# Mutating a minibinder against a Tudor domain protein

The surface our binder covers is built mostly from beta strands and their connecting loops, with exposed tryptophans on one side and a stretch rich in lysine and arginine on the other. It belongs to the hypervirulence associated protein TUDOR domain-containing protein, and the binder is an 82-residue miniprotein with three helices.

Here is the target: MAKYRKGSRVAWNWGNGQGEGKVDSVHTDRVEKTIKGRKQSRNGTDDNPAYVLVQEDGTTVLKLESELEKA

And here is the starting binder: SSSEEEQERIAKAIIKEAKKAERSIKKQAKKASKSEKKKLIKKVDSYFSQLGDILANQPKLAKQAAKLLDKFQALAEKLNKN

Co-folded model of the target and the binder:
């Protein structure tokens, strides 16, 4: 079961800081999006779904549930 | 150095390591068993995540990150076809 739902705010660590975004959709299979002109994909599963996240500037980010924490 | 300069240095290091990993994973994938492929897929997913962050947050490095994302996409497709 997905830990976060559409509209939830989440955060993830990278480098020495964090990214933040809002859940747009949740996928338990392969999800593919064009992000800044490039195709990106992540493999969601029932145990670790893939999340389509939207940042404040409109940028889409793909993350797996295991990478996220509640913002 | 500033927090932003440190983040850029980390991103450059990630790109350097991702280039090496792409070559290594490509070679390993040719003869990988099913269990070895699962481990390789996890490595690919980790690099996808890190490169995606660079693409989103490091404009000076975005082109390099995008090219590596394309290469890791191809690896992911190859690893998932068996």
């Amino acid at each position: 079961m997905a830990k976060y739902r559409k509209g939830s705010r989440v955060a993830w660590n990278w480098g020495n800081g964090q990214g933040e975004g809002k859940v747009d959709s949740v996928h338990t299979d392969r999800v593919e999006k064009t992000i800044k002109g490039r195709k990106q994909s992540r493999n969601g599963t029932d145990d670790n779904p893939a999340y389509v996240l939207v940042q404040e500037d409109g940028t889409t980010v793909l993350k797996l549930e295991s990478e996220l924490e509640k913002a | 150095s500033s927090s932003e300069e440190e983040q850029e240095r980390i991103a450059k290091a990630i790109i350097k390591e991702a280039k090496k990993a792409e070559r290594s994973i490509k070679k390993q994938a040719k003869k990988a068993s099913k269990s070895e492929k699962k481990k390789l897929i996890k490595k690919v997913d980790s690099y996808f995540s890190q490169l995606g962050d660079i693409l989103a947050n490091q404009p000076k490095l975005a082109k390099q990150a995008a090219k590596l994302l394309d290469k890791f996409q191809a690896l992911a497709e190859k690893l998932n076809k068996n």

All the structures are predictions, and every change in binding is a computer model's judgement of them rather than a measurement.

At the start, the binder's first helix meets target residues Trp14 to Asn16. Its second helix runs past the target's Trp12, Trp14 and Lys63, and its third follows the target strand from Arg38 to Ser41. Each candidate carries mutations in the binder and is compared with the best design so far, which we call the parent sequence.

1. We begin with Lys67Ala, in the third helix, which scores about level with the parent sequence. Neither lysine nor alanine keeps up any contact with the target, so this charge appears dispensable. The mutation is not kept.

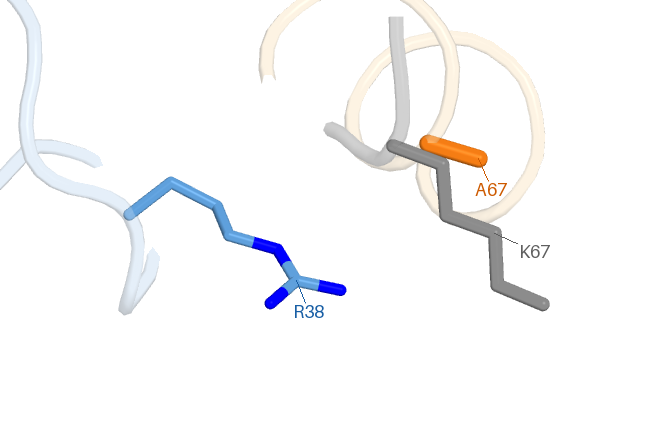
Lys67Ala is shown with target Arg38, with the old side chain in gray, the new one in orange and the target in blue. Here and below, any dashes link polar atoms that lie close in one sampled model; only those that persist from model to model count as bonds in the text.

2. With Ser49Ile, Ala56Pro and Asp70Asn together, the modelled interaction gets much weaker. In the parent's second helix, Ser49 hydrogen-bonds to target Lys63 and Glu67, and the Ala56 backbone to target Lys36. In the third, Asp70 forms a salt bridge with target Arg38. The candidate cannot be placed reliably, so we reason from chemistry: isoleucine has no hydroxyl, proline strains a helix, and asparagine has no charge. Any of these could contribute.

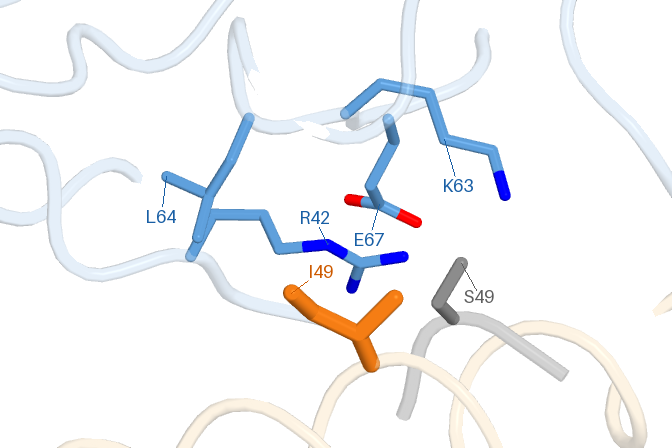
Ser49Ile is shown with target Arg42, Lys63, Leu64 and Glu67.

3. Gln73Lys, in the third helix, scores below the parent sequence. The glutamine hydrogen-bonds to both the backbone and the side chain of target Ser41, while the lysine version has no dependable predicted arrangement. An amide can donate and accept hydrogen bonds, whereas lysine's side chain only donates, which may suit this strand less well.

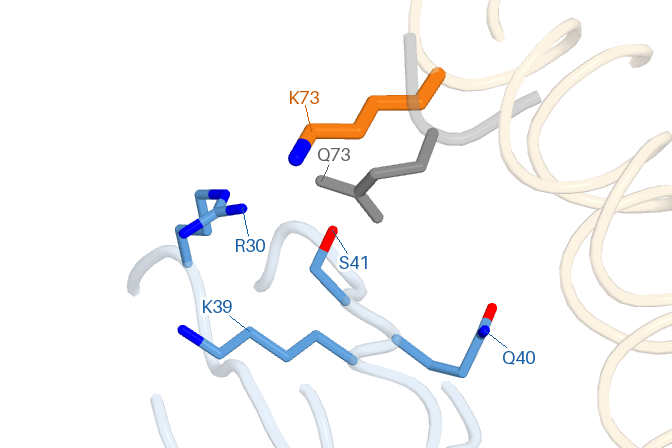
Gln73Lys appears with target Arg30, Lys39, Gln40 and Ser41.

4. Next come Asp53Glu and Leu55Gln in the second helix, with Ala66Thr in the third, and the candidate scores far below its parent. Binder Asp53 ordinarily hydrogen-bonds to target Trp12, rests against Trp14 and pairs with the charge of Lys63. Binder Leu55 and Ala66 lie against target Lys36 and Arg38, respectively. The new contacts are uncertain. Glutamate may reach too far, glutamine is less hydrophobic than leucine, and threonine adds bulk, but we cannot separate these effects.

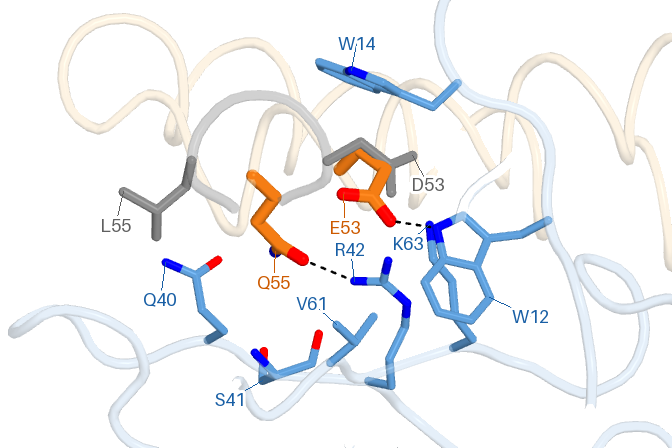
Asp53Glu and Leu55Gln are drawn among target residues including Trp12, Trp14 and Lys63.

5. Combining Gln7Glu, Ile10Phe and Asp45Gly weakens the modelled interaction sharply. In the parent's first helix, Gln7 hydrogen-bonds to the target backbone at Trp14 and Asn16, and Ile10 covers target Gly15 and Asn16. In the second, the Asp45 backbone bonds to target Arg42. No trustworthy complex emerges for the candidate. Glutamate lacks the amide's donor group, phenylalanine may crowd the loop, and glycine may loosen its helix.

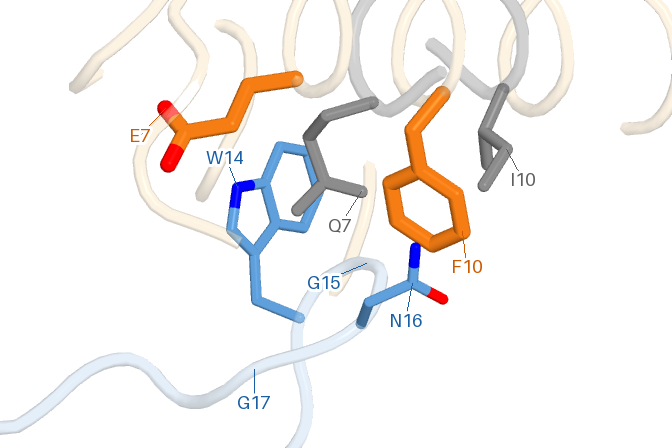
Gln7Glu and Ile10Phe are shown with target Trp14 through Gly17.

6. The candidate with Ser3Asp, Ile10Val and Asp45Ile scores far below the parent sequence. Binder Ser3, in the first helix, only grazes target Asn16, while Ile10 sits against that same loop. Valine would shorten this reach, and isoleucine at 45 would remove a negative charge near target Arg42. With no reliable structure for the candidate, both explanations remain guesses.

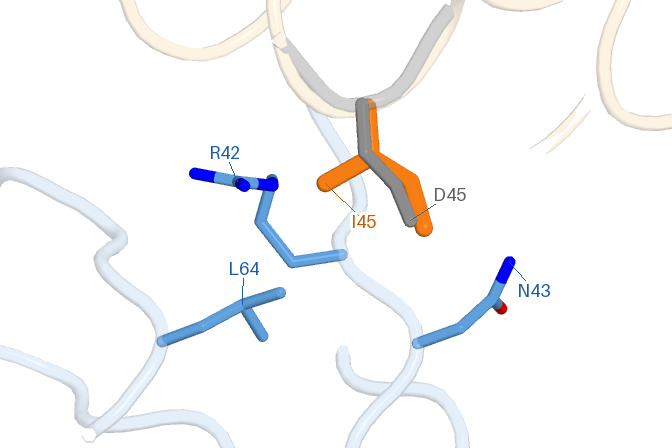
Asp45Ile is laid onto the parent's pose beside target Arg42, Asn43 and Leu64.

7. Now take Gln7Asp, Ser49Glu and Asp53Ile: the modelled interaction becomes far weaker. All the original side chains make hydrogen bonds, Gln7 to the target backbone, Ser49 to target Lys63 and Glu67, and Asp53 to target Trp12. Where the replacements sit is unresolved. Plausibly, glutamate at 49 is repelled by target Glu67, and isoleucine at 53 leaves target Lys63 without its salt bridge.

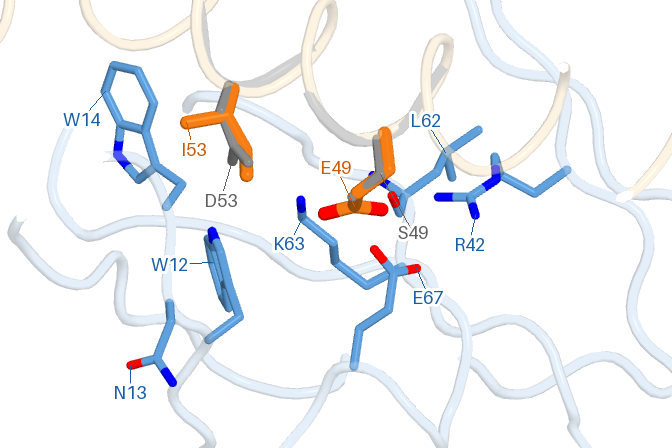
Ser49Glu and Asp53Ile are overlaid on the parent's pose near target Trp12, Trp14, Lys63 and Glu67.

8. Glu6Lys, Gln7Glu and Asn57Lys together also score far below the parent. Beforehand, binder Glu6 just brushes target Asn16, and Asn57, in the second helix, leans on target Trp14. Afterward, the binding geometry is uncertain. Losing the Gln7 amide is again a suspect, though adding lysines near a target rich in basic residues could matter too.

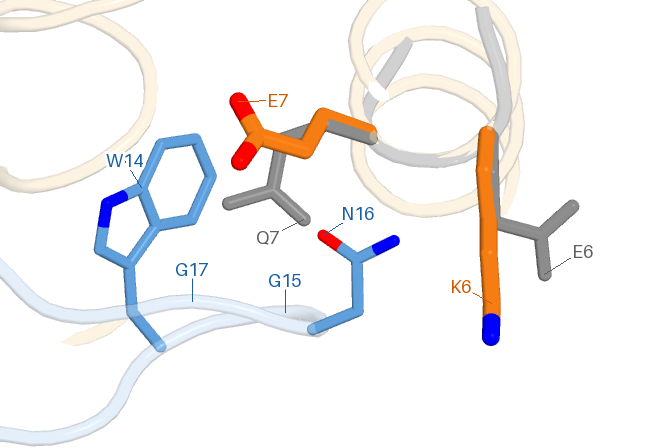
Gln7Glu and Glu6Lys are placed on the parent's pose with target Trp14 through Gly17.

9. When Gln7Asp and Asp53Ile come with Leu69Met, the modelled interaction gets much weaker. The parent's Leu69, in the third helix, touches target Gln40, but we cannot tell whether methionine does, because the candidate has no convincing placement. The other mutations recur from candidate 7, which hints that the polar contacts of binder Gln7 or Asp53 matter, without isolating either.

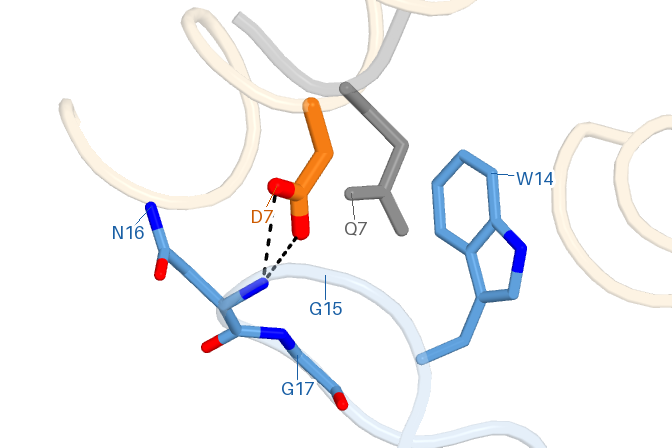
Gln7Asp is shown with target Trp14, Gly15, Asn16 and Gly17.

10. Ala66Gly, in the third helix, scores far above the parent sequence. Where alanine rested against target Arg38, the glycine backbone now hydrogen-bonds to it. Elsewhere, binder Glu6 settles against target Asn16, binder Phe48 meets target Gln40, and binder Glu77 gains a salt bridge to target Arg30. Glycine usually costs a helix some stability, but here removing a methyl group seems to let the whole binder seat more closely. This candidate becomes the parent sequence.

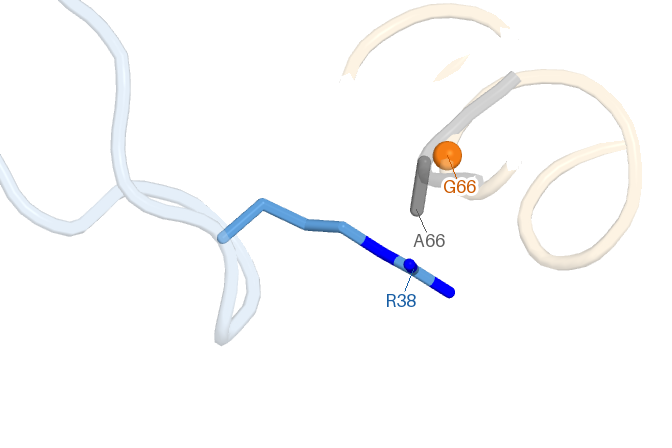
Ala66Gly is shown with target Arg38.

11. With Ala56Leu, in the second helix, the modelled interaction gets weaker. Alanine only skims target Lys36, Gln55, Thr59 and Val61, whereas leucine presses against Lys36 and Thr59. Binder Gln7 and Asp45 gain polar contacts, but Asp53 loses its hydrogen bond to target Trp12, and binder Glu6 and Phe48 lose their packing against target Asn16 and Arg42. The extra bulk may shift the binder out of a better overall fit. Alanine stays.

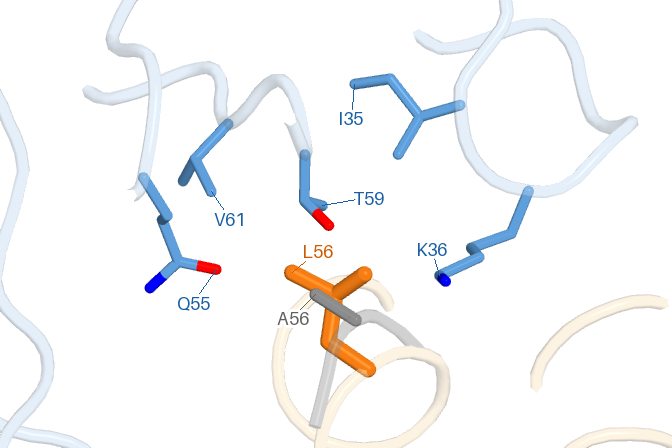
Ala56Leu appears with target Ile35, Lys36, Gln55, Thr59 and Val61.

12. Phe48Met, also in the second helix, leaves the modelled interaction essentially unchanged. The ring lies across target Gln40 and Arg42, while methionine scarcely reaches target Ser41. The backbone hydrogen bonds from binder Ser3 to target Asn16 and from Gly66 to target Arg38 disappear, as does a bond from Gln73 to target Ser41. Gains elsewhere may compensate, including a salt bridge between binder Asp45 and target Arg42. We keep phenylalanine.

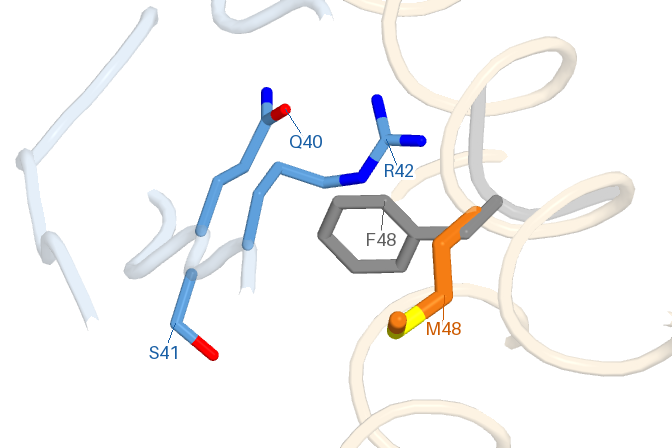
Phe48Met is drawn with target Gln40, Ser41 and Arg42.

13. Leu69Pro scores far below the parent sequence. Leucine lies against target Gln40, and the proline version yields no reliable complex. Proline lacks the backbone NH that a helix needs, so a likely cause is distortion of the third helix where it follows the target strand.

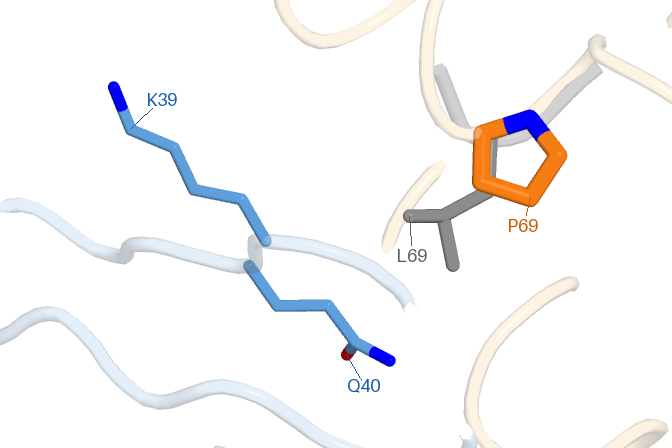
Leu69Pro is laid onto the parent's pose beside target Lys39 and Gln40.

14. In the first helix, Glu6Tyr makes the modelled interaction much weaker. Both side chains contact target Asn16. Binder Ser3 and Gly66 lose their backbone hydrogen bonds to target Asn16 and Arg38, but candidate 12 loses those too with no net penalty. The contacts therefore do not explain a drop this large.

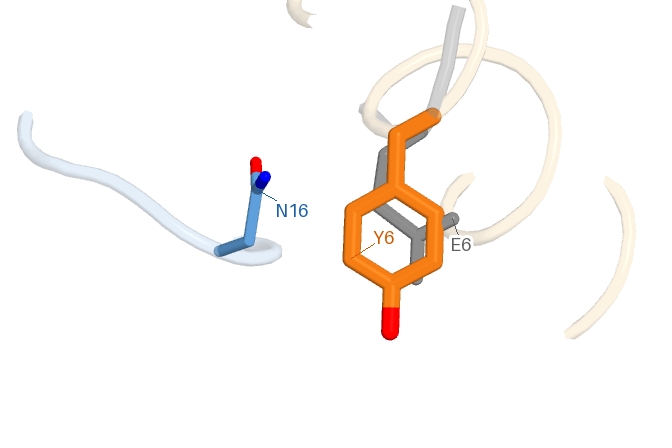
Glu6Tyr is shown with target Asn16.

15. The candidate with Ser3Phe, Gly52Gln and Leu55Phe scores above its parent. Binder Phe3 trades serine's backbone hydrogen bond for packing against target Asn16 and Gly17. In the second helix, where Gly52 had no lasting contact, glutamine touches target Leu62 and hydrogen-bonds to its backbone. Binder Phe55, like leucine, lies on target Lys36 and Arg38, whose long side chains can accommodate a ring. Binder Asp45 and Ala56 also gain contacts, while Leu69 leaves target Gln40. Broader coverage may explain the gain, though no single mutation can claim it. All three enter the parent sequence.

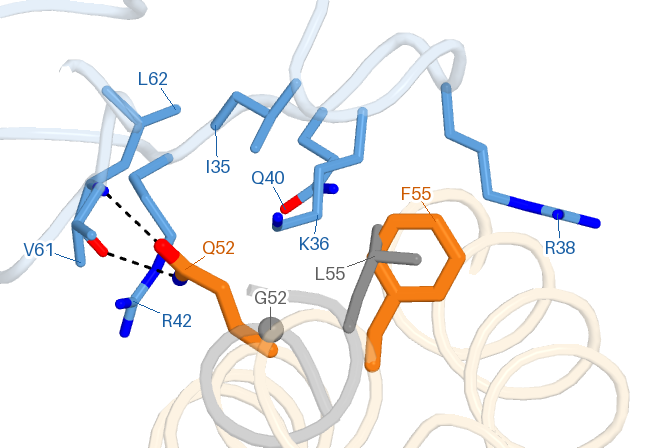
Leu55Phe and Gly52Gln are drawn among target residues including Lys36, Arg38 and Leu62.

16. Putting Gln73Lys, Ala76Asp and Glu77Asp into the third helix greatly weakens the modelled interaction. Binder Lys73 gives up glutamine's hydrogen bonds to target Lys39 and Ser41, and pairs with target Glu32 while sitting close to the positive Arg30. Binder Asp76 bonds to target Arg30 and Asn43, where alanine made only glancing contact. Binder Asp77 keeps the bridge to target Arg30, but loses target Ser41 and approaches the negative Glu32. Binder Gln52 also lets go of target Leu62. The new salt bridges apparently cannot offset the lost bonds and neighbouring like charges.

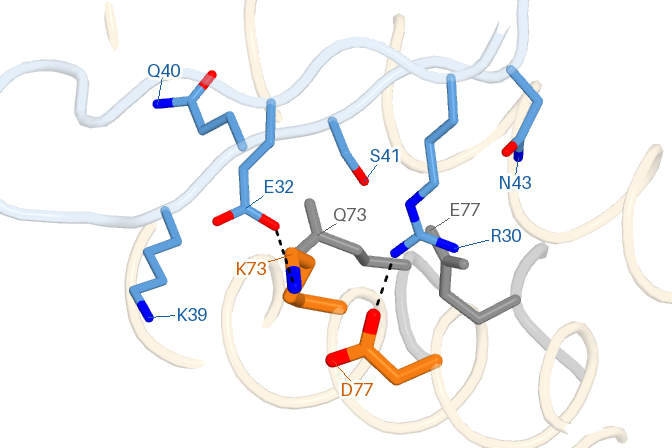
Gln73Lys and Glu77Asp appear with target residues including Arg30, Glu32 and Ser41.

17. Lys19Ala, Phe48Ser and Gln73Lys together score far below the parent sequence. Position 19, in the first helix, has no stable target contact either way. Binder Ser48 loses the ring's packing against target Gln40 and Arg42, and Lys73 merely grazes target Lys39. Binder Gln7 also loses part of its hold on the target loop, although Asp45, Ser49 and Gln52 find new polar contacts. Since Gln73Lys is unfavorable alone in candidate 3, it probably contributes here.

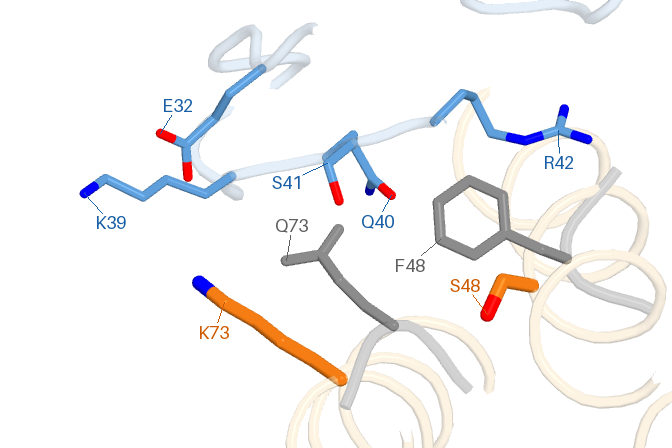
Gln73Lys and Phe48Ser are shown with target Glu32 and Lys39 through Arg42.

The best design overall is therefore candidate 15, carrying Ser3Phe, Gly52Gln, Leu55Phe and the inherited Ala66Gly. It scores far above the starting binder, and its interface is predicted with confidence.

Here is its sequence: SSFEEEQERIAKAIIKEAKKAERSIKKQAKKASKSEKKKLIKKVDSYFSQLQDIFANQPKLAKQAGKLLDKFQALAEKLNKN

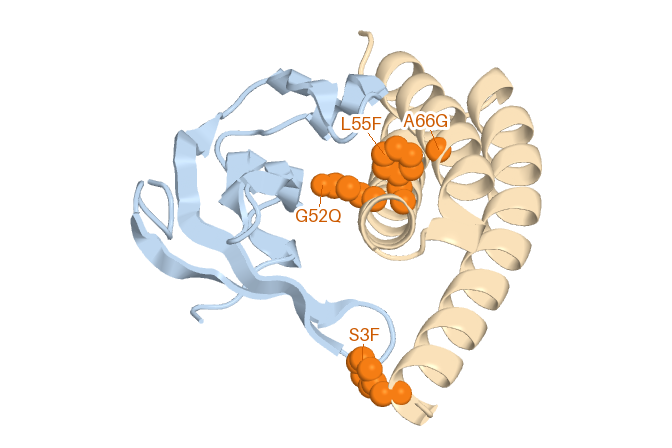
The final complex has the target in pale blue and the binder in pale orange, with side chains that differ from the start as orange spheres.

So what does this target want? The predictions favor closely fitted polar groups: binder Gln7 against the target backbone at Trp14 and Asn16, binder Ser49 by target Lys63 and Glu67, binder Asp53 among target Trp12, Trp14 and Lys63, and binder Gln73 along target Lys39 to Ser41. Of these, only Gln73 is tested alone. In the best model, acidic side chains at binder positions 70 and 77 also pair with target Arg38 and Arg30.

The predictions favor small residues where the binder runs close, above all glycine at 66, and alanine over leucine at 56. As a group, phenylalanines at 3 and 55 with glutamine at 52 add predicted strength, and position 48 accepts phenylalanine or methionine. They argue against proline in the contacting helices, tyrosine at 6, lysine at 73 and, less certainly, an acid at 7. Although this surface is highly charged, extra salt bridges do not by themselves bring stronger predicted binding.